# Substitutions in a nanobody designed against a DUF6572 domain-containing protein

The binder covered a patch of β-strands and adjoining loops on the target, a DUF6572 domain-containing protein from Xanthomonas. This surface mixed small residues and exposed backbone with larger hydrophobic side chains. All structures and outcomes described here were predicted by computation, and none was measured.

Target sequence: MVEEFDVIDAAGLSPDGRVGLMMFEHRDWSNPAQQLQDLHKKCQAYLSYAMDGEMARDNPQYAGRSVWIRLVAQVLPPSHVIPYLAQLKAALAKHQLEFQLAHYDPANESTGVNSLLVI

Starting binder, a 122-residue nanobody (VHH): QVQLQESGGGLVQAGGSLRLSCAASGNTSNINTMGWYRQAPGKEREFVASISKDRKTYYADSVKGRFTISRDNAKNTVYLQMNSLKPEDTAVYYCAVSNFYFAGKAGPYDYWGQGTQVTVSS

This is the structural model for those sequences.
Amino acid sequence: MVEEFDVIDAAGLSPDGRVGLMMFEHRDWSNPAQQLQDLHKKCQAYLSYAMDGEMARDNPQYAGRSVWIRLVAQVLPPSHVIPYLAQLKAALAKHQLEFQLAHYDPANESTGVNSLLVI
Amino acid sequence: QVQLQESGGGLVQAGGSLRLSCAASGNTSNINTMGWYRQAPGKEREFVASISKDRKTYYADSVKGRFTISRDNAKNTVYLQMNSLKPEDTAVYYCAVSNFYFAGKAGPYDYWGQGTQVTVSS
């Protein structure tokens, strides 16, 4: 979960040969300042994991691959959160990391971890 | 393009045992996590157990100590040994797989089986 800063919530190889790192946000954005602060810390931990050699040591098959990071939100982020996500996307792109947003609500069949949103 | 085939469901008396199997076919080379979910009538689908490619396991609290998940990586097959079965274990059991490992009991899965019925009579 996004609030668990020492955890990589999910990792795997995507069909395009990149390493995917997912983080799961279950909270409803009722405290957006706290959720965005947590997201910032989580992204810093993911950046360090991907760039400081720990990812390649844990999983040698990941070494040398491009990496994407995906925020998988259970509750659709409100419009006032989107500009912050866009700033985070731009900051991570400077490190050659693609930041993505997906909406996945287990109760909603039209959503999924690969249902990417534009930010 | 992963297809899943469950087997081993059926009718059993309380206190009995069943072993479920799920074989994956198709594009299986990148499968990491395999798991079992169940759905009783009128209830939401719930997590039962999961196993990663390196055999790290997670269990729902309601089945811990009674159910054992295992896998055969050469056959791309996951198993669920269910012992000490109770009437509340009655459900359709679904196999699921993901290319991703999850650092927790449950995660979103991309591929699902059709399900197998388990009925535990008192």

Residues were numbered sequentially along each chain, without an antibody numbering scheme. Every substitution was in the binder, and each mutant was made from and compared with the best design so far.

## 1. N99->D/Y101->T/F102->A/A103->S

All four positions lay in CDR3. N99 grazed target G12 and L13, and F102 rested on target A10. Y101 and A103 formed backbone-to-backbone hydrogen bonds with target A11 and D9, respectively, and A103 also nestled against D9.

This mutant showed greatly reduced predicted binding and could not be placed reliably on the target. Removing two aromatic rings may have deprived the loop of support, but no single substitution could be blamed.

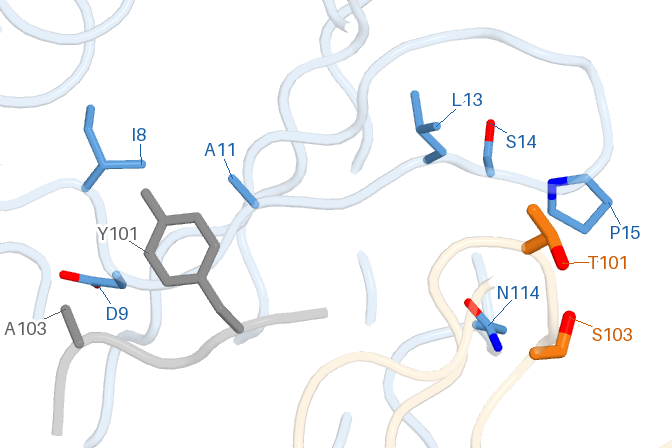
Y101->T and A103->S overlaid on the earlier pose near target D9, A11 and L13, with old side chains in gray, new ones in orange and target residues in blue. Each close-up shows one of several predicted models, with close polar atoms joined by dashes; some don't hold up in repeat predictions, and the text doesn't count them.

## 2. D110->W

D110, late in CDR3, only brushed target V113 and N114. In the presence of D110->W, predicted binding was diminished.

The pose shifted, leaving the tryptophan in slight contact with target T111 and G112. Binder Y109 gained contacts with target M22 and N114, while binder P108 lost target V113. The new contacts apparently did not make up for the rearrangement.

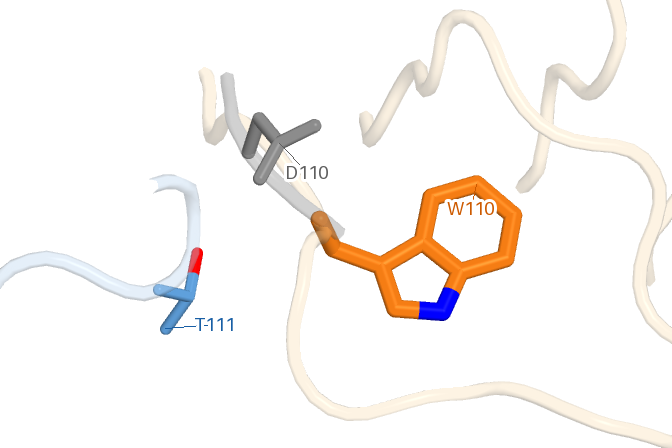
D110->W near target T111, with the old binder overlaid on the new pose.

## 3. F100->V/F102->L/A103->R/P108->W

In CDR3, F100 sat against target A10, A11, G12, G20, M22 and W68, and P108 against target F24, Y104 and V113. F102 and A103 met target A10 and D9, respectively.

In the computational screen, this combination was predicted to weaken binding severely, and it yielded no dependable pose. It shrank two hydrophobic side chains and added bulk at two other contact points, any of which could have spoiled the fit.

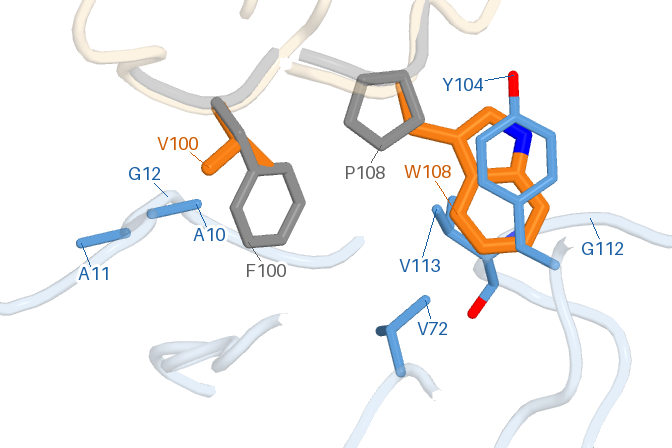
P108->W and F100->V overlaid on the earlier pose near target A10, G12, Y104 and V113.

## 4. N99->Y/F100->Y/D110->M

N99 and D110 touched the target lightly, whereas F100 occupied the hydrophobic patch around target G12, M22 and W68. These substitutions made predicted binding much weaker.

The arrangement of the complex was uncertain. A tyrosine hydroxyl may be costly to bury at position 100, although the other two changes could equally have been responsible.

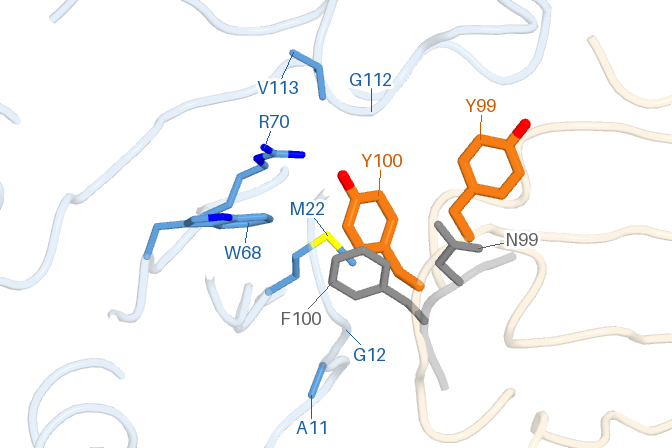
F100->Y and N99->Y near target A11, G12, M22 and W68.

## 5. F100->W/A103->S/P108->L

F100 and P108 covered the hydrophobic areas around target M22 and F24, respectively, and A103 adjoined target D9. With these substitutions in place, the binder was predicted to fall far short of the best design so far.

No convincing complex emerged. All three side chains grew, so crowding was a plausible but untested explanation.

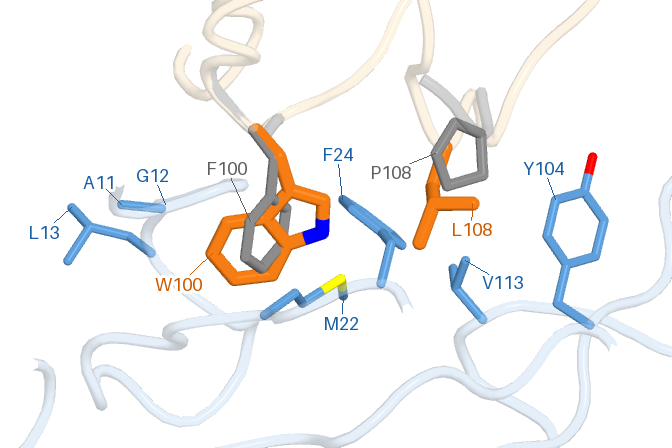
F100->W and P108->L overlaid on the earlier pose near target G12, M22, F24 and Y104.

## 6. N99->W/F100->V/F102->W

N99 skimmed target G12 and L13, while the two phenylalanines shared target A10. Under these substitutions, the interface was expected to become much weaker.

The binder had no well-defined position. Large rings on either side apparently could not compensate for a smaller residue at 100, and may have been obstacles themselves.

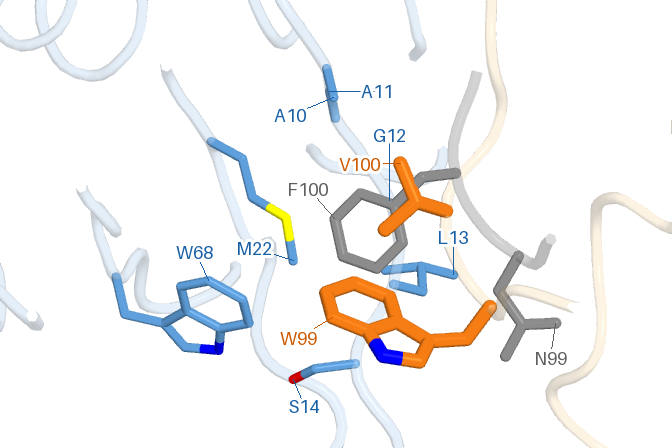
F100->V and N99->W near target A11, G12, L13 and W68.

## 7. F100->G

This substitution removed the ring that lay between the target's A10–G12 strand and its M22 and W68. The F100->G mutant showed sharply reduced predicted binding, with no trustworthy pose.

Here the effect belonged to one position. Alanine and glycine on a target leave room for a flat ring to approach the backbone, so F100 probably served as an anchor. Glycine would both vacate that space and loosen the loop.

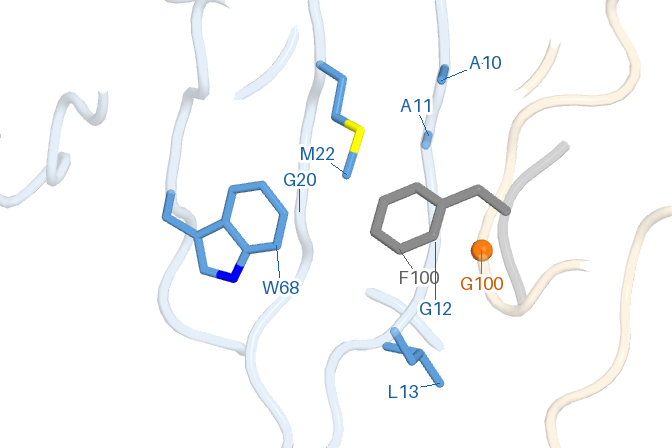
F100->G overlaid on the earlier pose near target A10, G12, G20, M22 and W68.

## 8. A106->I

A106, in CDR3, had no persistent contact with the target. In the presence of A106->I, predicted binding was enhanced, and this mutant became the best design so far.

The isoleucine had no persistent contact either, but binder N99 gained a hydrogen bond to the backbone of target L13. The benefit may have been indirect, with the β-branched side chain restricting the shape of the loop.

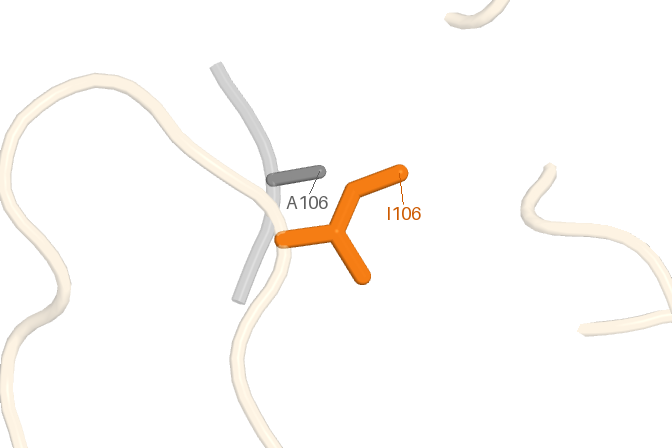
A106->I, with no target residue close enough to be drawn.

## 9. D110->S

In the design carrying I106, D110 made only a glancing contact with target N114. D110->S was predicted to weaken binding greatly.

The complex could no longer be modelled with confidence. So slight a contact did not explain the loss; the aspartate may instead have helped to organize the base of CDR3.

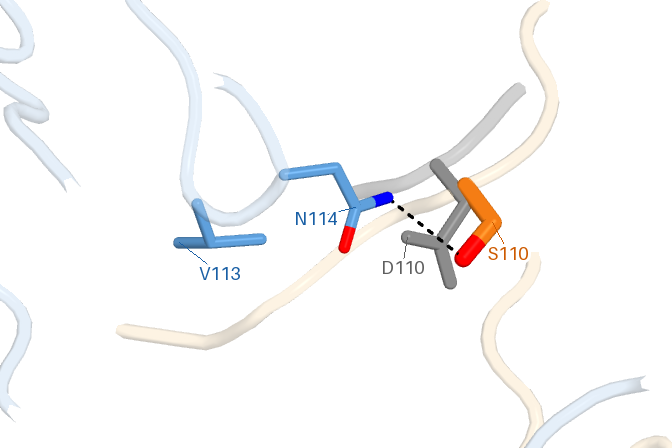
D110->S near target V113 and N114.

## 10. D110->W

Tryptophan again replaced the aspartate beside target N114, this time alongside I106. D110->W made predicted binding far weaker.

Unlike mutant 2, this one found no credible pose. Since both a small and a large replacement fared poorly, something specific to aspartate, perhaps its charge and short reach, seemed to matter.

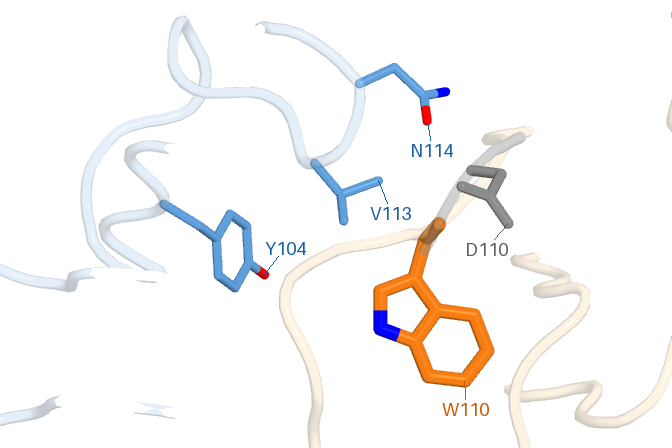
D110->W overlaid on the earlier pose near target Y104, V113 and N114.

## 11. Y101->R/F102->L/K105->M/D110->E

Y101 hydrogen-bonded to target A11, and F102 now leaned on target F24 as well as A10. K105, also in CDR3, made no lasting contact, and D110 brushed target N114. With these substitutions in place, the binder was predicted to underperform the best design so far by a wide margin.

R101 kept the backbone bond, but L102 merely grazed target D9 and A10, and neither M105 nor E110 engaged the target. Binder I106 reached target F24, while binder N99 lost its bond to target L13. Poorer packing at 102 was one likely contributor, and retaining the bond at 101 was evidently insufficient.

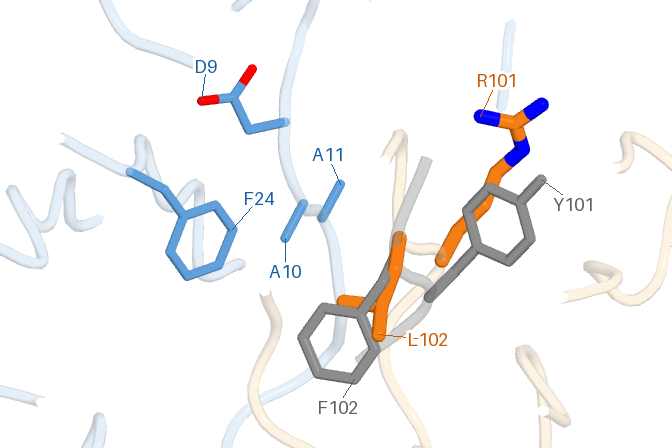
Y101->R and F102->L near target D9, A10, A11 and F24.

## 12. R55->G/K56->S/P108->I

R55 and K56, in CDR2, had no stable target contacts, while P108 lay against target F24, Y104 and V113. Under these substitutions, the interface was expected to become stronger, and all three were carried forward.

I108 kept target F24 and Y104 and met V72 in place of V113. Binder I106 settled against target M1 and F24, although the bond from binder N99 to target L13 disappeared. G55 and S56 stayed clear of the target. Better hydrophobic packing around F24 was a reasonable explanation, but the removal of two positive charges was not tested separately.

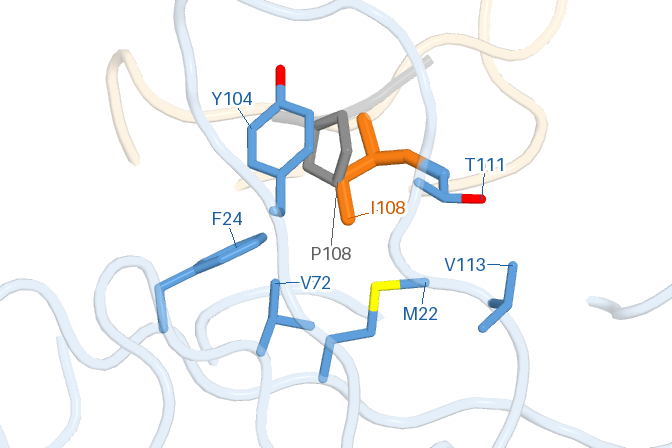
P108->I near target F24, V72, Y104 and V113.

## 13. F100->L/F102->W/I108->V

F100 still occupied its patch by target M22 and W68, F102 spanned target A10 and F24, and I108 contacted target F24, V72 and Y104. This mutant showed much poorer predicted binding.

Its placement was unreliable. Losing the flat ring at 100 was consistent with mutant 7, though the larger residue at 102 and the smaller one at 108 may also have contributed.

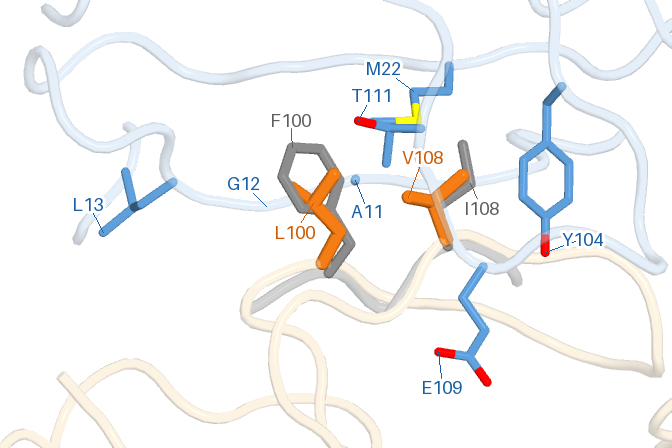
F100->L and I108->V overlaid on the earlier pose near target A11, G12, M22 and Y104.

## 14. A103->G

A103 met target D9 through both close packing and a backbone hydrogen bond. In the presence of A103->G, predicted binding was greatly diminished.

Glycine preserved the hydrogen bond but lost the packing. The methyl group probably filled a small space against D9, and it may also have limited backbone flexibility.

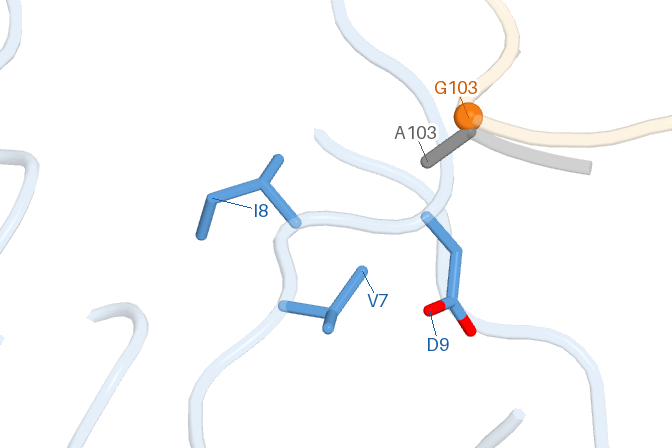
A103->G near target V7, I8 and D9.

## 15. I31->L/K53->R/Y58->N/F102->Y

I31 in CDR1 and K53 and Y58 in CDR2 made no consistent contact with the target, whereas F102 touched target A10 and F24. In the computational screen, this set was predicted to strengthen binding, and all four substitutions were retained.

Y102 kept both contacts and added target M22, while the other three positions remained outside the interface. Tyrosine preserves the ring and lengthens its reach, which may have suited this site, but its contribution was not isolated.

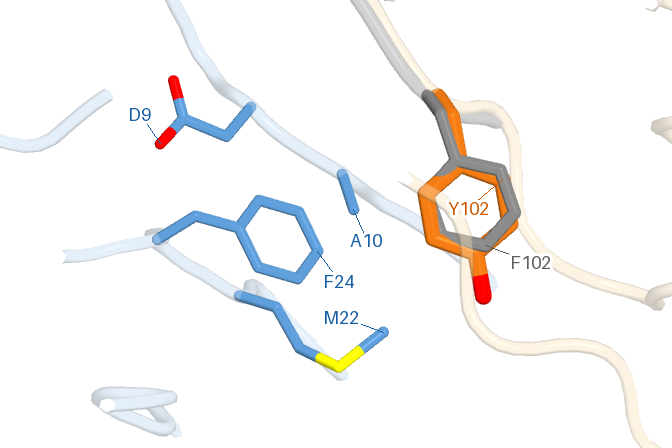
F102->Y near target A10, M22 and F24.

## 16. R53->Q

The newly introduced R53 in CDR2 had no regular partner on the target. R53->Q made predicted binding weaker.

Glutamine found no partner either, so direct contacts did not explain the result. A longer-range effect of the positive charge was possible.

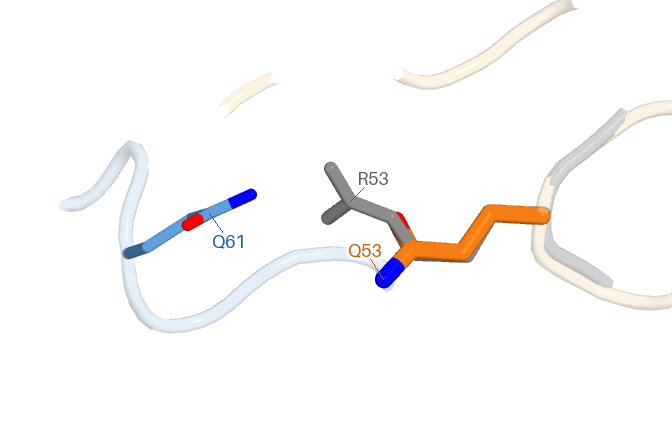
R53->Q near target Q61.

## 17. I108->L

In the best design so far, I108 rested on target F24 and G112. With I108->L in place, the binder was predicted to underperform that design.

Leucine contacted target M22, F24, V72 and Y104 but no longer G112. Wider contact therefore did not mean a better predicted fit. Isoleucine branches closer to the backbone and may have held the loop in a more suitable shape.

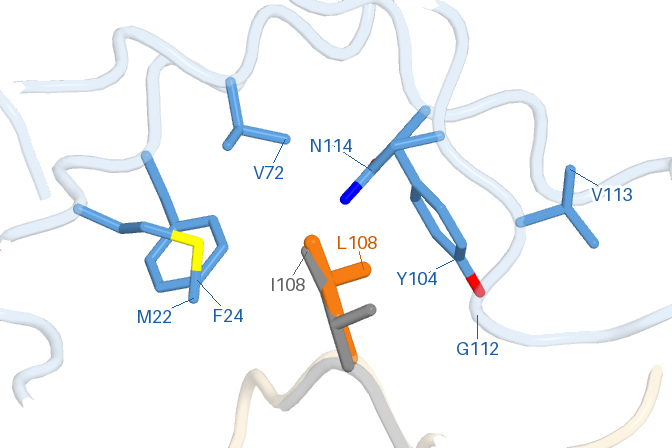
I108->L near target M22, F24, V72, Y104 and G112.

## 18. N99->I/A103->R/I106->A

N99 lightly touched target A11, G12 and L13, A103 sat against target D9, and I106 covered target M1 and F24. Under these substitutions, the interface was expected to become far weaker.

No pose could be assigned with confidence. Arginine might in principle pair with D9, but it may have been too large for the site. Reverting I106 also removed hydrophobic bulk, and these effects could not be separated from that of N99->I.

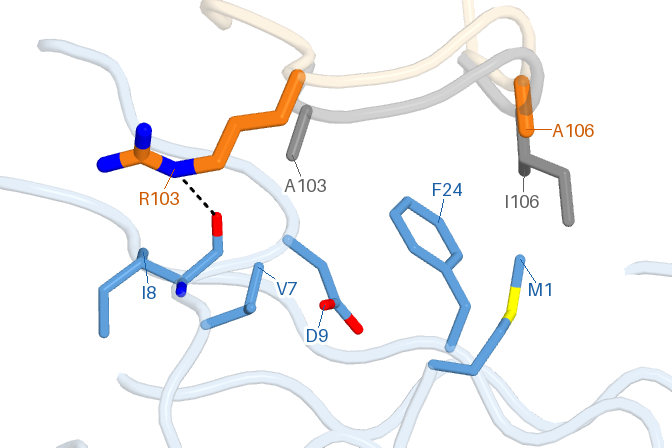
A103->R and I106->A near target M1, D9 and F24.

## The best design and the target's preferences

Mutant 15 was the best design overall, with a confidently modelled interface and far better predicted binding than the start. It carried I31->L/K53->R/R55->G/K56->S/Y58->N/F102->Y/A106->I/P108->I.

Final sequence: QVQLQESGGGLVQAGGSLRLSCAASGNTSNLNTMGWYRQAPGKEREFVASISRDGSTNYADSVKGRFTISRDNAKNTVYLQMNSLKPEDTAVYYCAVSNFYYAGKIGIYDYWGQGTQVTVSS

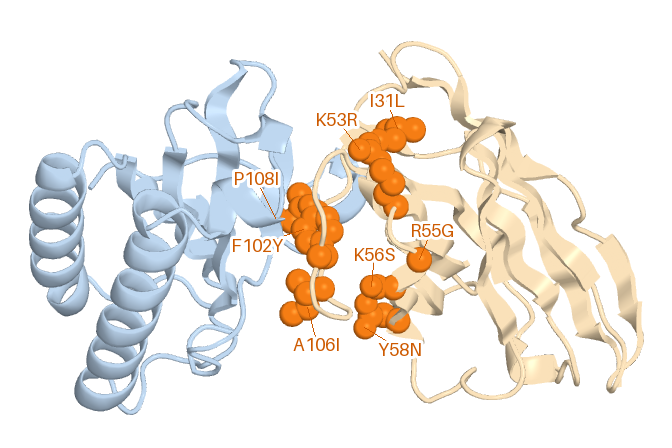
The whole final complex, with the target in pale blue, the binder in pale orange and side chains that differ from the start as orange spheres.

The predictions favored an interface carried by CDR3. Binder F100 covered target A10–G12, G20, M22 and W68, while the backbones of binder Y101 and A103 bonded to target A11 and D9. Position 103 was best served by alanine, and 102 by phenylalanine or tyrosine, with the final tyrosine reaching target A10, M22 and F24. Isoleucines at 106 and 108 gathered around target F24, extending to M1 and G112, respectively. In the framework, binder R45 and W112 contacted target E109 and S110, but neither was varied.

The predictions disfavored glycine at binder positions 100 and 103, leucine for isoleucine at 108, glutamine for arginine at 53, and replacement of D110 despite its marginal contact. Every mutant that altered F100 or N99 also fared poorly, although nearly all carried other changes. Overall, the predictions favored preserving the phenylalanine anchor and the backbone pairing while adding hydrophobic side chains of the right shape around target F24.